# Side-chain variants of a nanobody against the mRNA interferase RelE/StbE

RelE/StbE is a bacterial mRNA interferase, a member of a toxin family found in toxin–antitoxin systems. The site considered here comprises a helical face, the loop that follows it and the nearby N terminus.

Target sequence: MDMYEVTLSKAAKKSIENLPMVDRKKLNRLIDSLKTTGPMQPSFRNFSKLGKDTYHCHLSYSWVACWRNENGTLTIEVYYVGSREKAPY

Starting nanobody (VHH) sequence: QVQLVETGGGLVQPGGSLRLSCTASGFTISKFYMNWVRQAPGKGLEWLSGIDGKKGNTYYADSVKGRFTISRDNAKNTLYLQMNSLQPDDTAVYFCAKNPYSEYDDTYEESPGIWGQGTQVTVSS

Modelled complex:
């Protein structure tokens, strides 16, 4: 049963088209984990809070995902999927 | 069938301690990221602690760090939460939850995430 609704921004959806299959598999695992237990996912590599409501992890050496969860809500937005080098943090 | 059952809740005085148990059936807890989450009356879900399946690294929310300890007994397929220095604002229903993926099983369909039914903890004088 999913406790959280997870959406992706338009930019993140577009970036997924360029994601290697291994990294896309990791992203899908992350999204399903976010749906189940929420934004705290410390078992994912290099997980950290970026700010009050924002979080990230590495899908691999080269690729990262960033998400936000407004406090008190059951919604999460994945707002960045992309290269580590260009990540917005 | 895959199931999580929490036990060990109850009424405790401020400053007291409780140990919650979560027994799993239908899967091996050491293969998955396992979590404790609570819901206080009239509030949303609050993640408290997790233990990963690979090395057993433990993680804690700031609100409980130093007071709560997550552990597991793989032989009993059971997850624990030791709660010390309990205060009235720790009053909540406490759930254990399994994340949907196995660190050791990356070749087939992932196991679905599941939650137990919860156990009530009430901290009151």
């Amino acid at each position: 049963m999913d406790m959280y609704e997870v959406t992706l921004s338009k930019a993140a959806k577009k970036s997924i088209e360029n994601l290697p299959m291994v990294d896309r598999k990791k992203l899908n695992r992350l999204i399903d984990s976010l749906k189940t237990t929420g934004p705290m996912q410390p078992s994912f590599r290099n997980f950290s809070k970026l700010g009050k409501d924002t979080y990230h992890c590495h899908l691999s050496y080269s690729w990262v995902a960033c998400w936000r969860n407004e406090n008190g809500t059951l919604t999460i937005e994945v707002y960045y999927v992309g290269s580590r080098e260009k990540a917005p943090y | 069938q895959v199931q999580l059952v929490e036990t060990g809740g109850g009424l405790v005085q401020p400053g007291g301690s409780l140990r919650l148990s979560c027994t799993a059936s239908g899967f091996t807890i050491s293969k998955f990221y396992m979590n404790w989450v609570r819901q206080a009356p009239g509030k949303g879900l609050e993640w408290l602690s997790g233990i990963d399946g690979k090395k057993g690294n433990t993680y804690y929310a700031d609100s409980v760090k130093g007071r709560f300890t997550i552990s597991r007994d793989n032989a009993k397929n059971t997850l624990y939460l030791q709660m010390n220095s309990l205060q009235p604002d720790d009053t909540a229903v406490y759930f254990c939850a399994k994340n949907p993926y196995s660190e050791y099983d990356d070749t087939y369909e992932e196991s679905p995430g599941i939650w137990g039914q919860g156990t009530q903890v009430t901290v009151s004088s």

Residues are numbered sequentially along each chain, not by an antibody scheme, and belong to the nanobody unless marked as the target's. All structures are computed, and every verdict on binding comes from a predicted score, not a measurement.

In the starting model, CDR3 meets the helical face: Asn99 hydrogen-bonds to target Thr37 and Gln41, while Pro100 and Tyr101 lie along the helix. Tyr33, Trp47 and Tyr59 gather around target Pro42, and framework residues Leu45 and Trp115 touch target Met3. Each candidate is built from and compared with the baseline, the best design so far.

## Y59M and G113H

Tyr59 in CDR2 rests against target Pro42, and Gly113 in CDR3 grazes target Met1 and Thr36. With methionine and histidine in their places, predicted affinity decreases sharply. No reliable binding geometry emerges, so there are no new contacts to inspect. Histidine may need more room than the glycine position offers, but either mutation could be responsible.

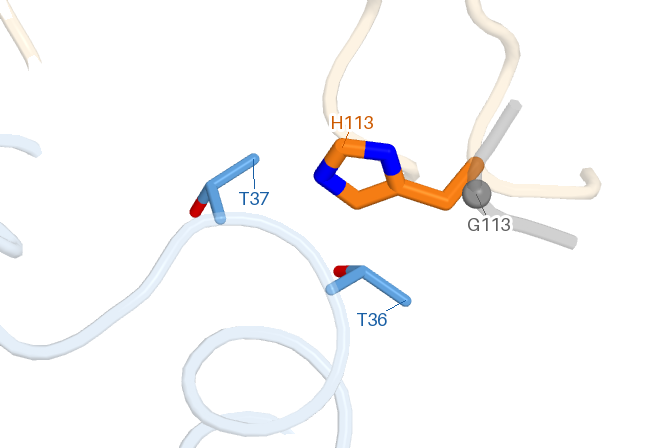
G113H beside target Thr36 and Thr37, with the old side chain in gray, the new one in orange and target residues in blue. Throughout, dashed lines are the polar contacts of just the one model drawn; the text counts only contacts that most of the models share.

## Y33T and Y59N

Smaller polar residues replace Tyr33 of CDR1, which touches target Pro42 and Ser43, and Tyr59, which shares that proline. The candidate is inferior by the score. Thr33 hydrogen-bonds to target Ser43, and Asn59 still reaches target Pro42. Aromatic rings stack well on proline, and the new bond may not repay the loss of both.

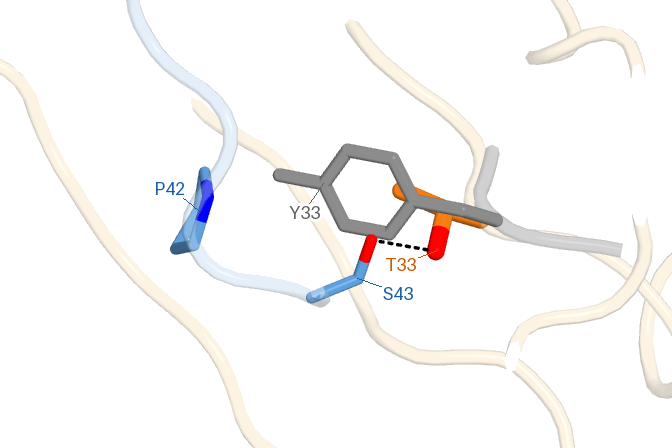
Y33T with target Pro42 and Ser43.

## P100Y and D106Q

In CDR3, tyrosine replaces Pro100, which sits against target Asp32 and Ser33, and glutamine replaces Asp106, which skims target Arg29. The pair is predicted to destabilize the complex. The nanobody shifts, Tyr100 keeps only target Asp32, and Asn99 loses its bond to target Gln41. A compact, rigid proline plausibly fits here better, although its effect is not isolated.

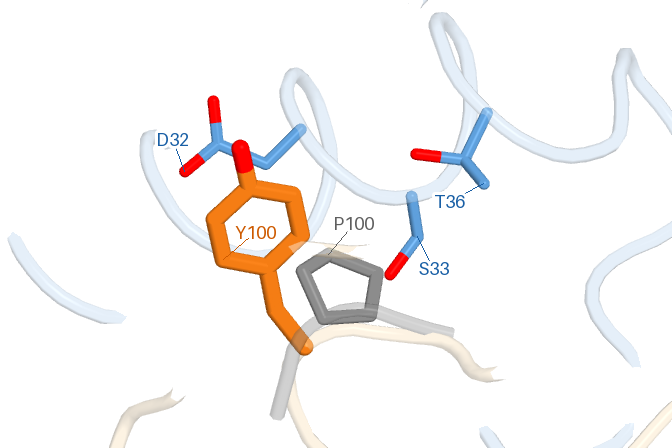
P100Y with target Asp32, Ser33 and Thr36.

## Y33K and Y101F

Tyr33, lying on target Pro42 and Ser43, becomes lysine, while Tyr101, lying on target Arg29, becomes phenylalanine. This candidate is far inferior by the score and cannot be placed on the target with confidence. The added charge, the missing hydroxyl or both might be at fault.

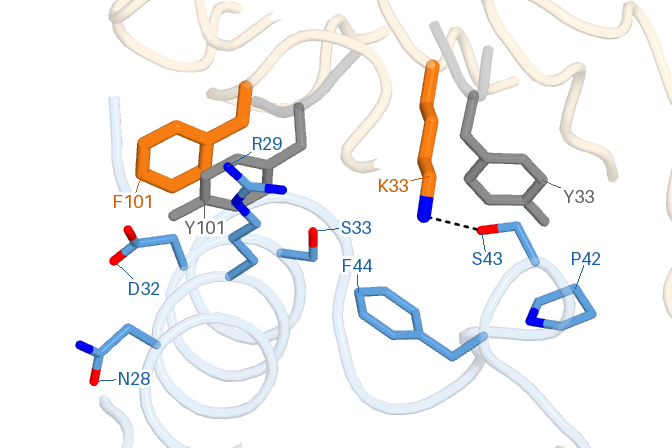
Y101F and Y33K among target residues including Arg29, Asp32, Pro42 and Ser43.

## Y101K

Here Tyr101 alone changes, trading its ring against target Arg29 for lysine. Predicted affinity is essentially unchanged, and the starting design remains the baseline. Lys101 makes a backbone hydrogen bond with target Arg29, which may offset the lost ring contact.

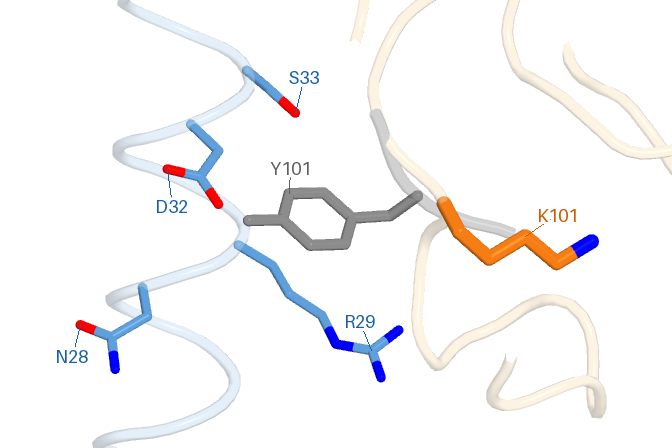
Y101K with target Asn28, Arg29, Asp32 and Ser33.

## Y33H and S102D

Histidine replaces Tyr33 at target Pro42 and Ser43, and aspartate replaces Ser102, a CDR3 residue with no lasting target contact. Predicted affinity increases, and this candidate becomes the baseline.

His33 only brushes target Ser43 and Asp102 has no steady partner, but other residues gain contacts. Glu103 forms a salt bridge with target Lys26, Tyr101 hydrogen-bonds to the backbone of target Arg29, and Tyr59 reaches target Ser43. Meanwhile, Asn99 releases target Gln41 and Pro100 leaves target Ser33. The benefit seems indirect, perhaps a resettling of CDR3, and cannot be assigned to either mutation alone.

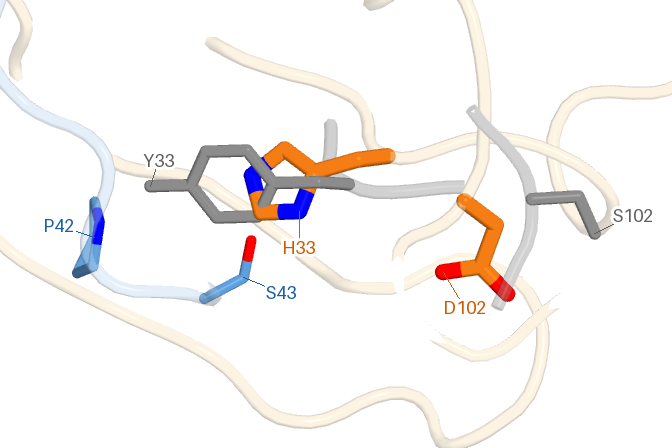
Y33H and S102D with target Pro42 and Ser43.

## H33S and E103Y

His33, at the edge of target Ser43, becomes serine. Glu103, which pairs with target Lys26 and touches target Ser43 and Phe44, becomes tyrosine. By the score, the result is inferior. Tyr103 touches the same residues without the salt bridge, Ser33 makes no persistent contact, and Trp115 loses target Thr37. The missing charge pair is a likely contributor, since a neutral ring cannot replace it.

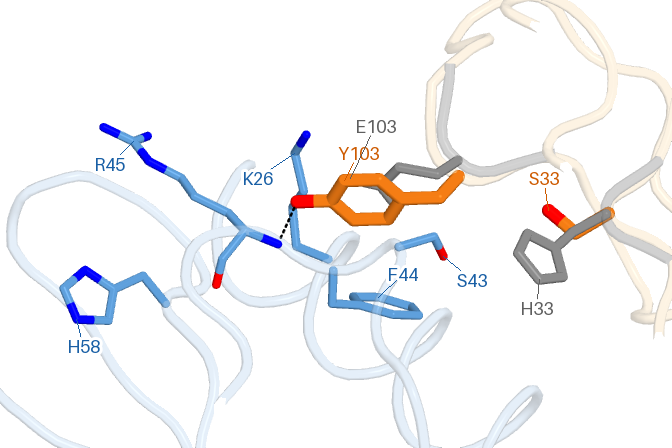
E103Y and H33S among target residues including Lys26, Ser43 and Phe44.

## G113D

Aspartate replaces Gly113, whose backbone now hydrogen-bonds to the backbone of target Met1. This single mutation is predicted to destabilize the complex severely, and no dependable bound arrangement is found. Glycine probably permits a close approach or backbone shape that a side chain obstructs, which also fits the earlier candidate containing G113H.

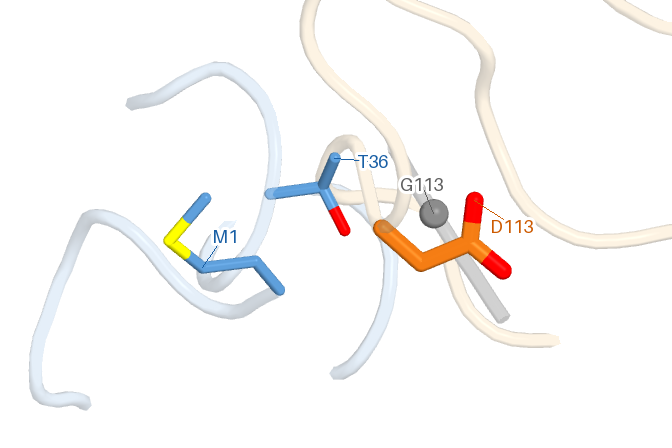
G113D laid onto the baseline's pose, with target Met1 and Thr36.

## N99D and E109I

Asn99, hydrogen-bonded to target Thr37, becomes aspartate, and Glu109, a CDR3 residue without a regular target partner, becomes isoleucine. Predicted affinity decreases. Asp99 keeps the bond and Ile109 remains unengaged, so the contacts do not explain the result.

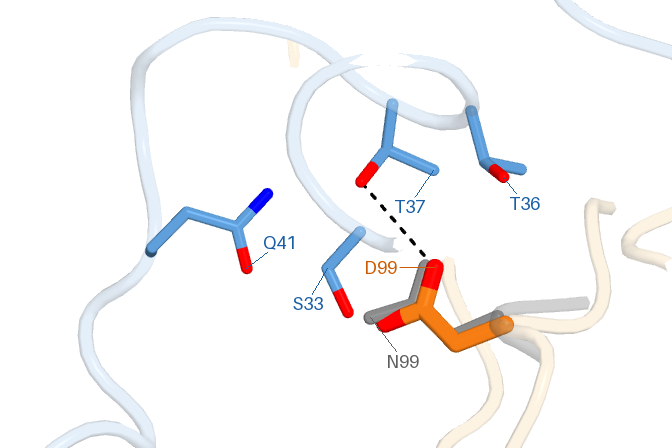
N99D with target Ser33, Thr36, Thr37 and Gln41.

## H33S and A97H

Serine replaces His33, which lightly touches target Ser43, and histidine replaces Ala97, which just reaches target Thr37 from the base of CDR3. The candidate is far inferior by the score, with no trustworthy model of its interface. H33S appeared earlier in a milder loss, so crowding at position 97 is a reasonable suspicion.

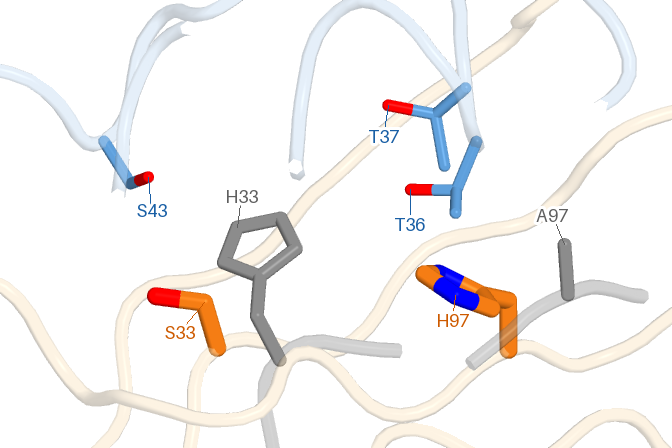
A97H and H33S with target Thr36, Thr37 and Ser43.

## A97L and P100L

Leucine takes the place of both Ala97, near target Thr37, and Pro100, against target Asp32. A large decrease in predicted affinity follows, and the binding orientation becomes uncertain. Extra bulk at either position, or a loop no longer restrained by proline, could account for it.

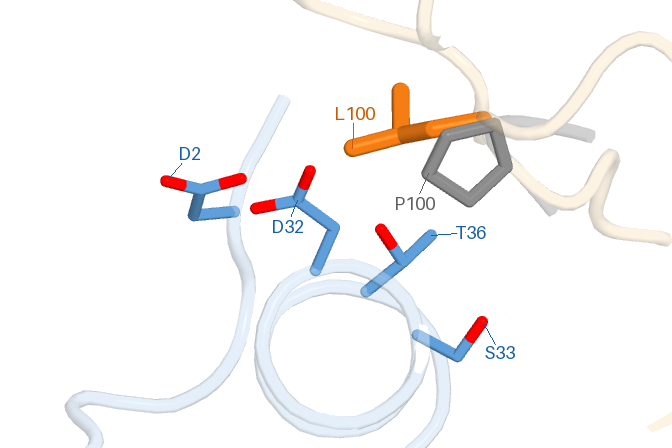
P100L laid onto the baseline's pose, with target Asp2, Asp32, Ser33 and Thr36.

## D52N and A97H

Asp52 in CDR2, in marginal contact with target Ser43, becomes asparagine, while Ala97 beside target Thr37 becomes histidine. Together they are predicted to destabilize the complex greatly, leaving no credible pose. Every candidate that enlarges Ala97 shares this outcome, which suggests limited space there, though each carries a second mutation.

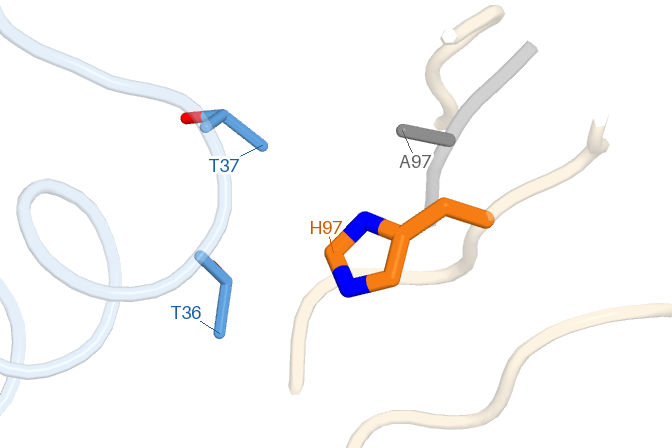
A97H with target Thr36 and Thr37.

## E109V and E110R

Valine replaces Glu109, which has no consistent target contact, and arginine replaces its CDR3 neighbor Glu110, which lies close to the likewise negative target Asp32. The candidate is superior by the score, and both mutations enter the baseline. Arg110 settles against target Asp32 and forms a salt bridge, while Val109 stays unengaged. Turning repulsion into attraction is the likeliest explanation, although removing the charge at position 109 may also help.

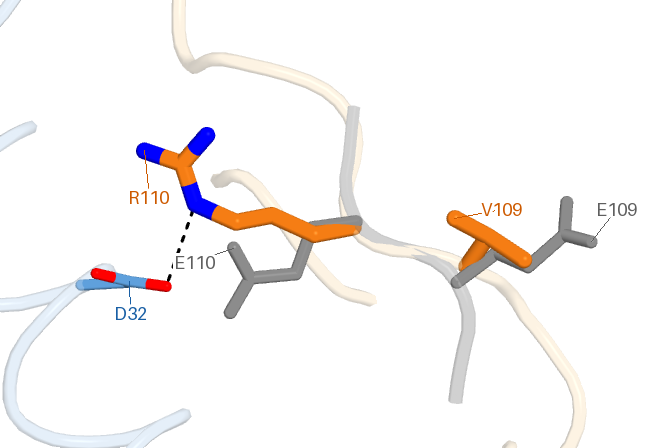
E110R and E109V with target Asp32.

## N35E and Y59F

Asn35 in CDR1, which abuts target Thr37, becomes glutamate, and Tyr59, over target Pro42 and Ser43, becomes phenylalanine. Predicted affinity decreases steeply, and the modelled interface is too uncertain to read. Because phenylalanine preserves the ring, a longer, charged side chain at position 35 is the more suspect change, but the two are not separated.

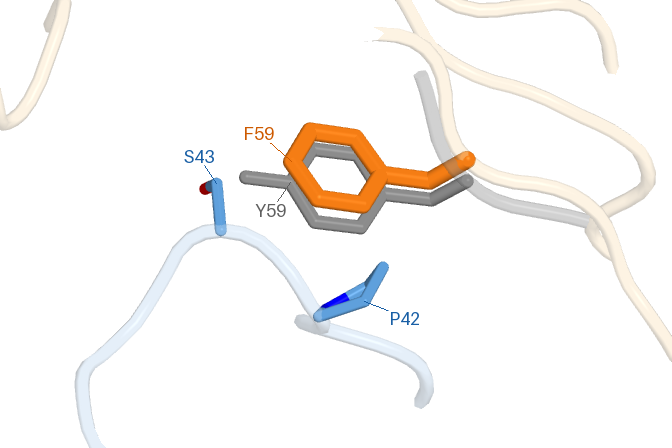
Y59F with target Pro42 and Ser43.

## Y104S

Tyr104 in CDR3, which makes only glancing contact with target Ser43, shrinks to serine. The mutation is predicted to stabilize the complex and joins the baseline. Ser104 itself has no steady target partner, but Glu103 gains a salt bridge with target Arg29 and no longer lies against target Lys26. Arg110 loses its close packing with target Asp32 while retaining the charge pair. Removing the bulky ring may free the loop to reposition Glu103.

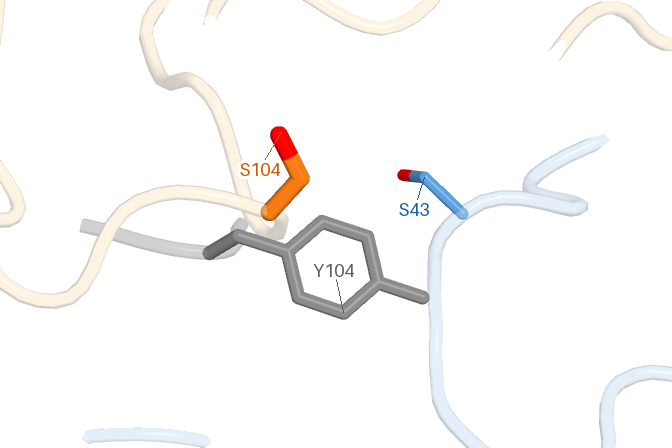
Y104S with target Ser43.

## N35G and I114V

Glycine replaces Asn35, now only just touching target Thr37, and valine replaces Ile114 of CDR3, at the fringe of target Thr36. This candidate is inferior by the score. Gly35 has no stable contact, and Val114 grazes target Met1. Glu103 returns to target Lys26, but two contacts that the baseline had recovered disappear: Asn99 with target Gln41, and Pro100 with target Ser33. One or both of the trimmed side chains may help support CDR3.

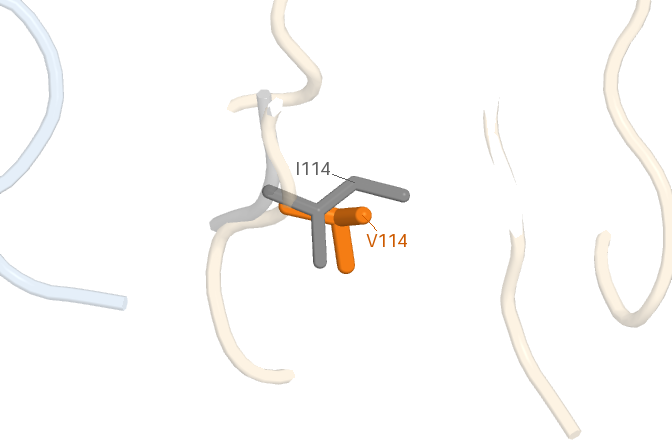
I114V, with no target residue near enough to be drawn.

## The best design and what the target favors

The best design carries Y33H, S102D, Y104S, E109V and E110R. It is far superior to the start by the score, and its interface is predicted with confidence.

Final sequence: QVQLVETGGGLVQPGGSLRLSCTASGFTISKFHMNWVRQAPGKGLEWLSGIDGKKGNTYYADSVKGRFTISRDNAKNTLYLQMNSLQPDDTAVYFCAKNPYDESDDTYVRSPGIWGQGTQVTVSS

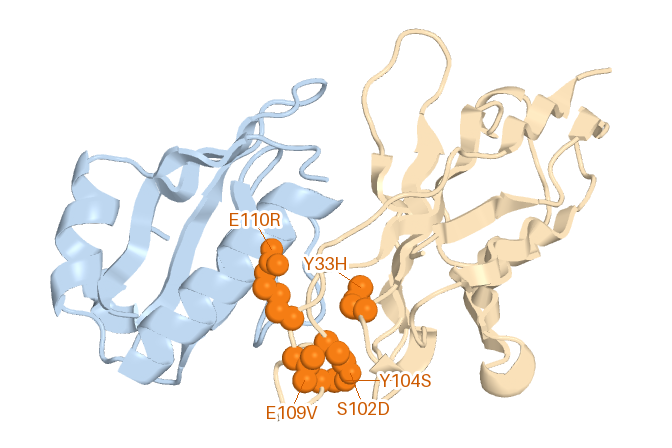
The whole final complex, with the target in pale blue, the nanobody in pale orange and side chains that differ from the start as orange spheres.

The predictions favor complementary charges along the helix: an acidic residue at position 103 for target Arg29 and a basic one at 110 for target Asp32. Compact Pro100 fits against target Asp32, Ser33 and Thr36, and the neutral amide of Asn99 bonds to target Thr37 and Gln41. Tyr101 and Tyr108 rest on target Arg29, with Tyr101 also bonding to target Asp32, although lysine at 101 is tolerated in the starting design.

Around the loops, the favored side chains are aromatic or hydrophobic. Trp47 covers target Met40 and joins Tyr59 on target Pro42, Leu45 meets target Tyr4 and Leu74, and Trp115 lies on target Met3 while bonding to the backbone of target Thr36. The framework residues and Tyr108 are never varied, so their roles rest on modelled contacts alone.

The predictions also favor small residues in particular places: glycine at 113, where the backbone pairs with target Met1, serine over tyrosine at 104, and probably alanine at 97. The clearest thing to avoid is aspartate at 113. Paired mutations argue more tentatively against bulk at 97, 100 or 113, negative charge at 35, 99 or 110, and loss of the acid at 103.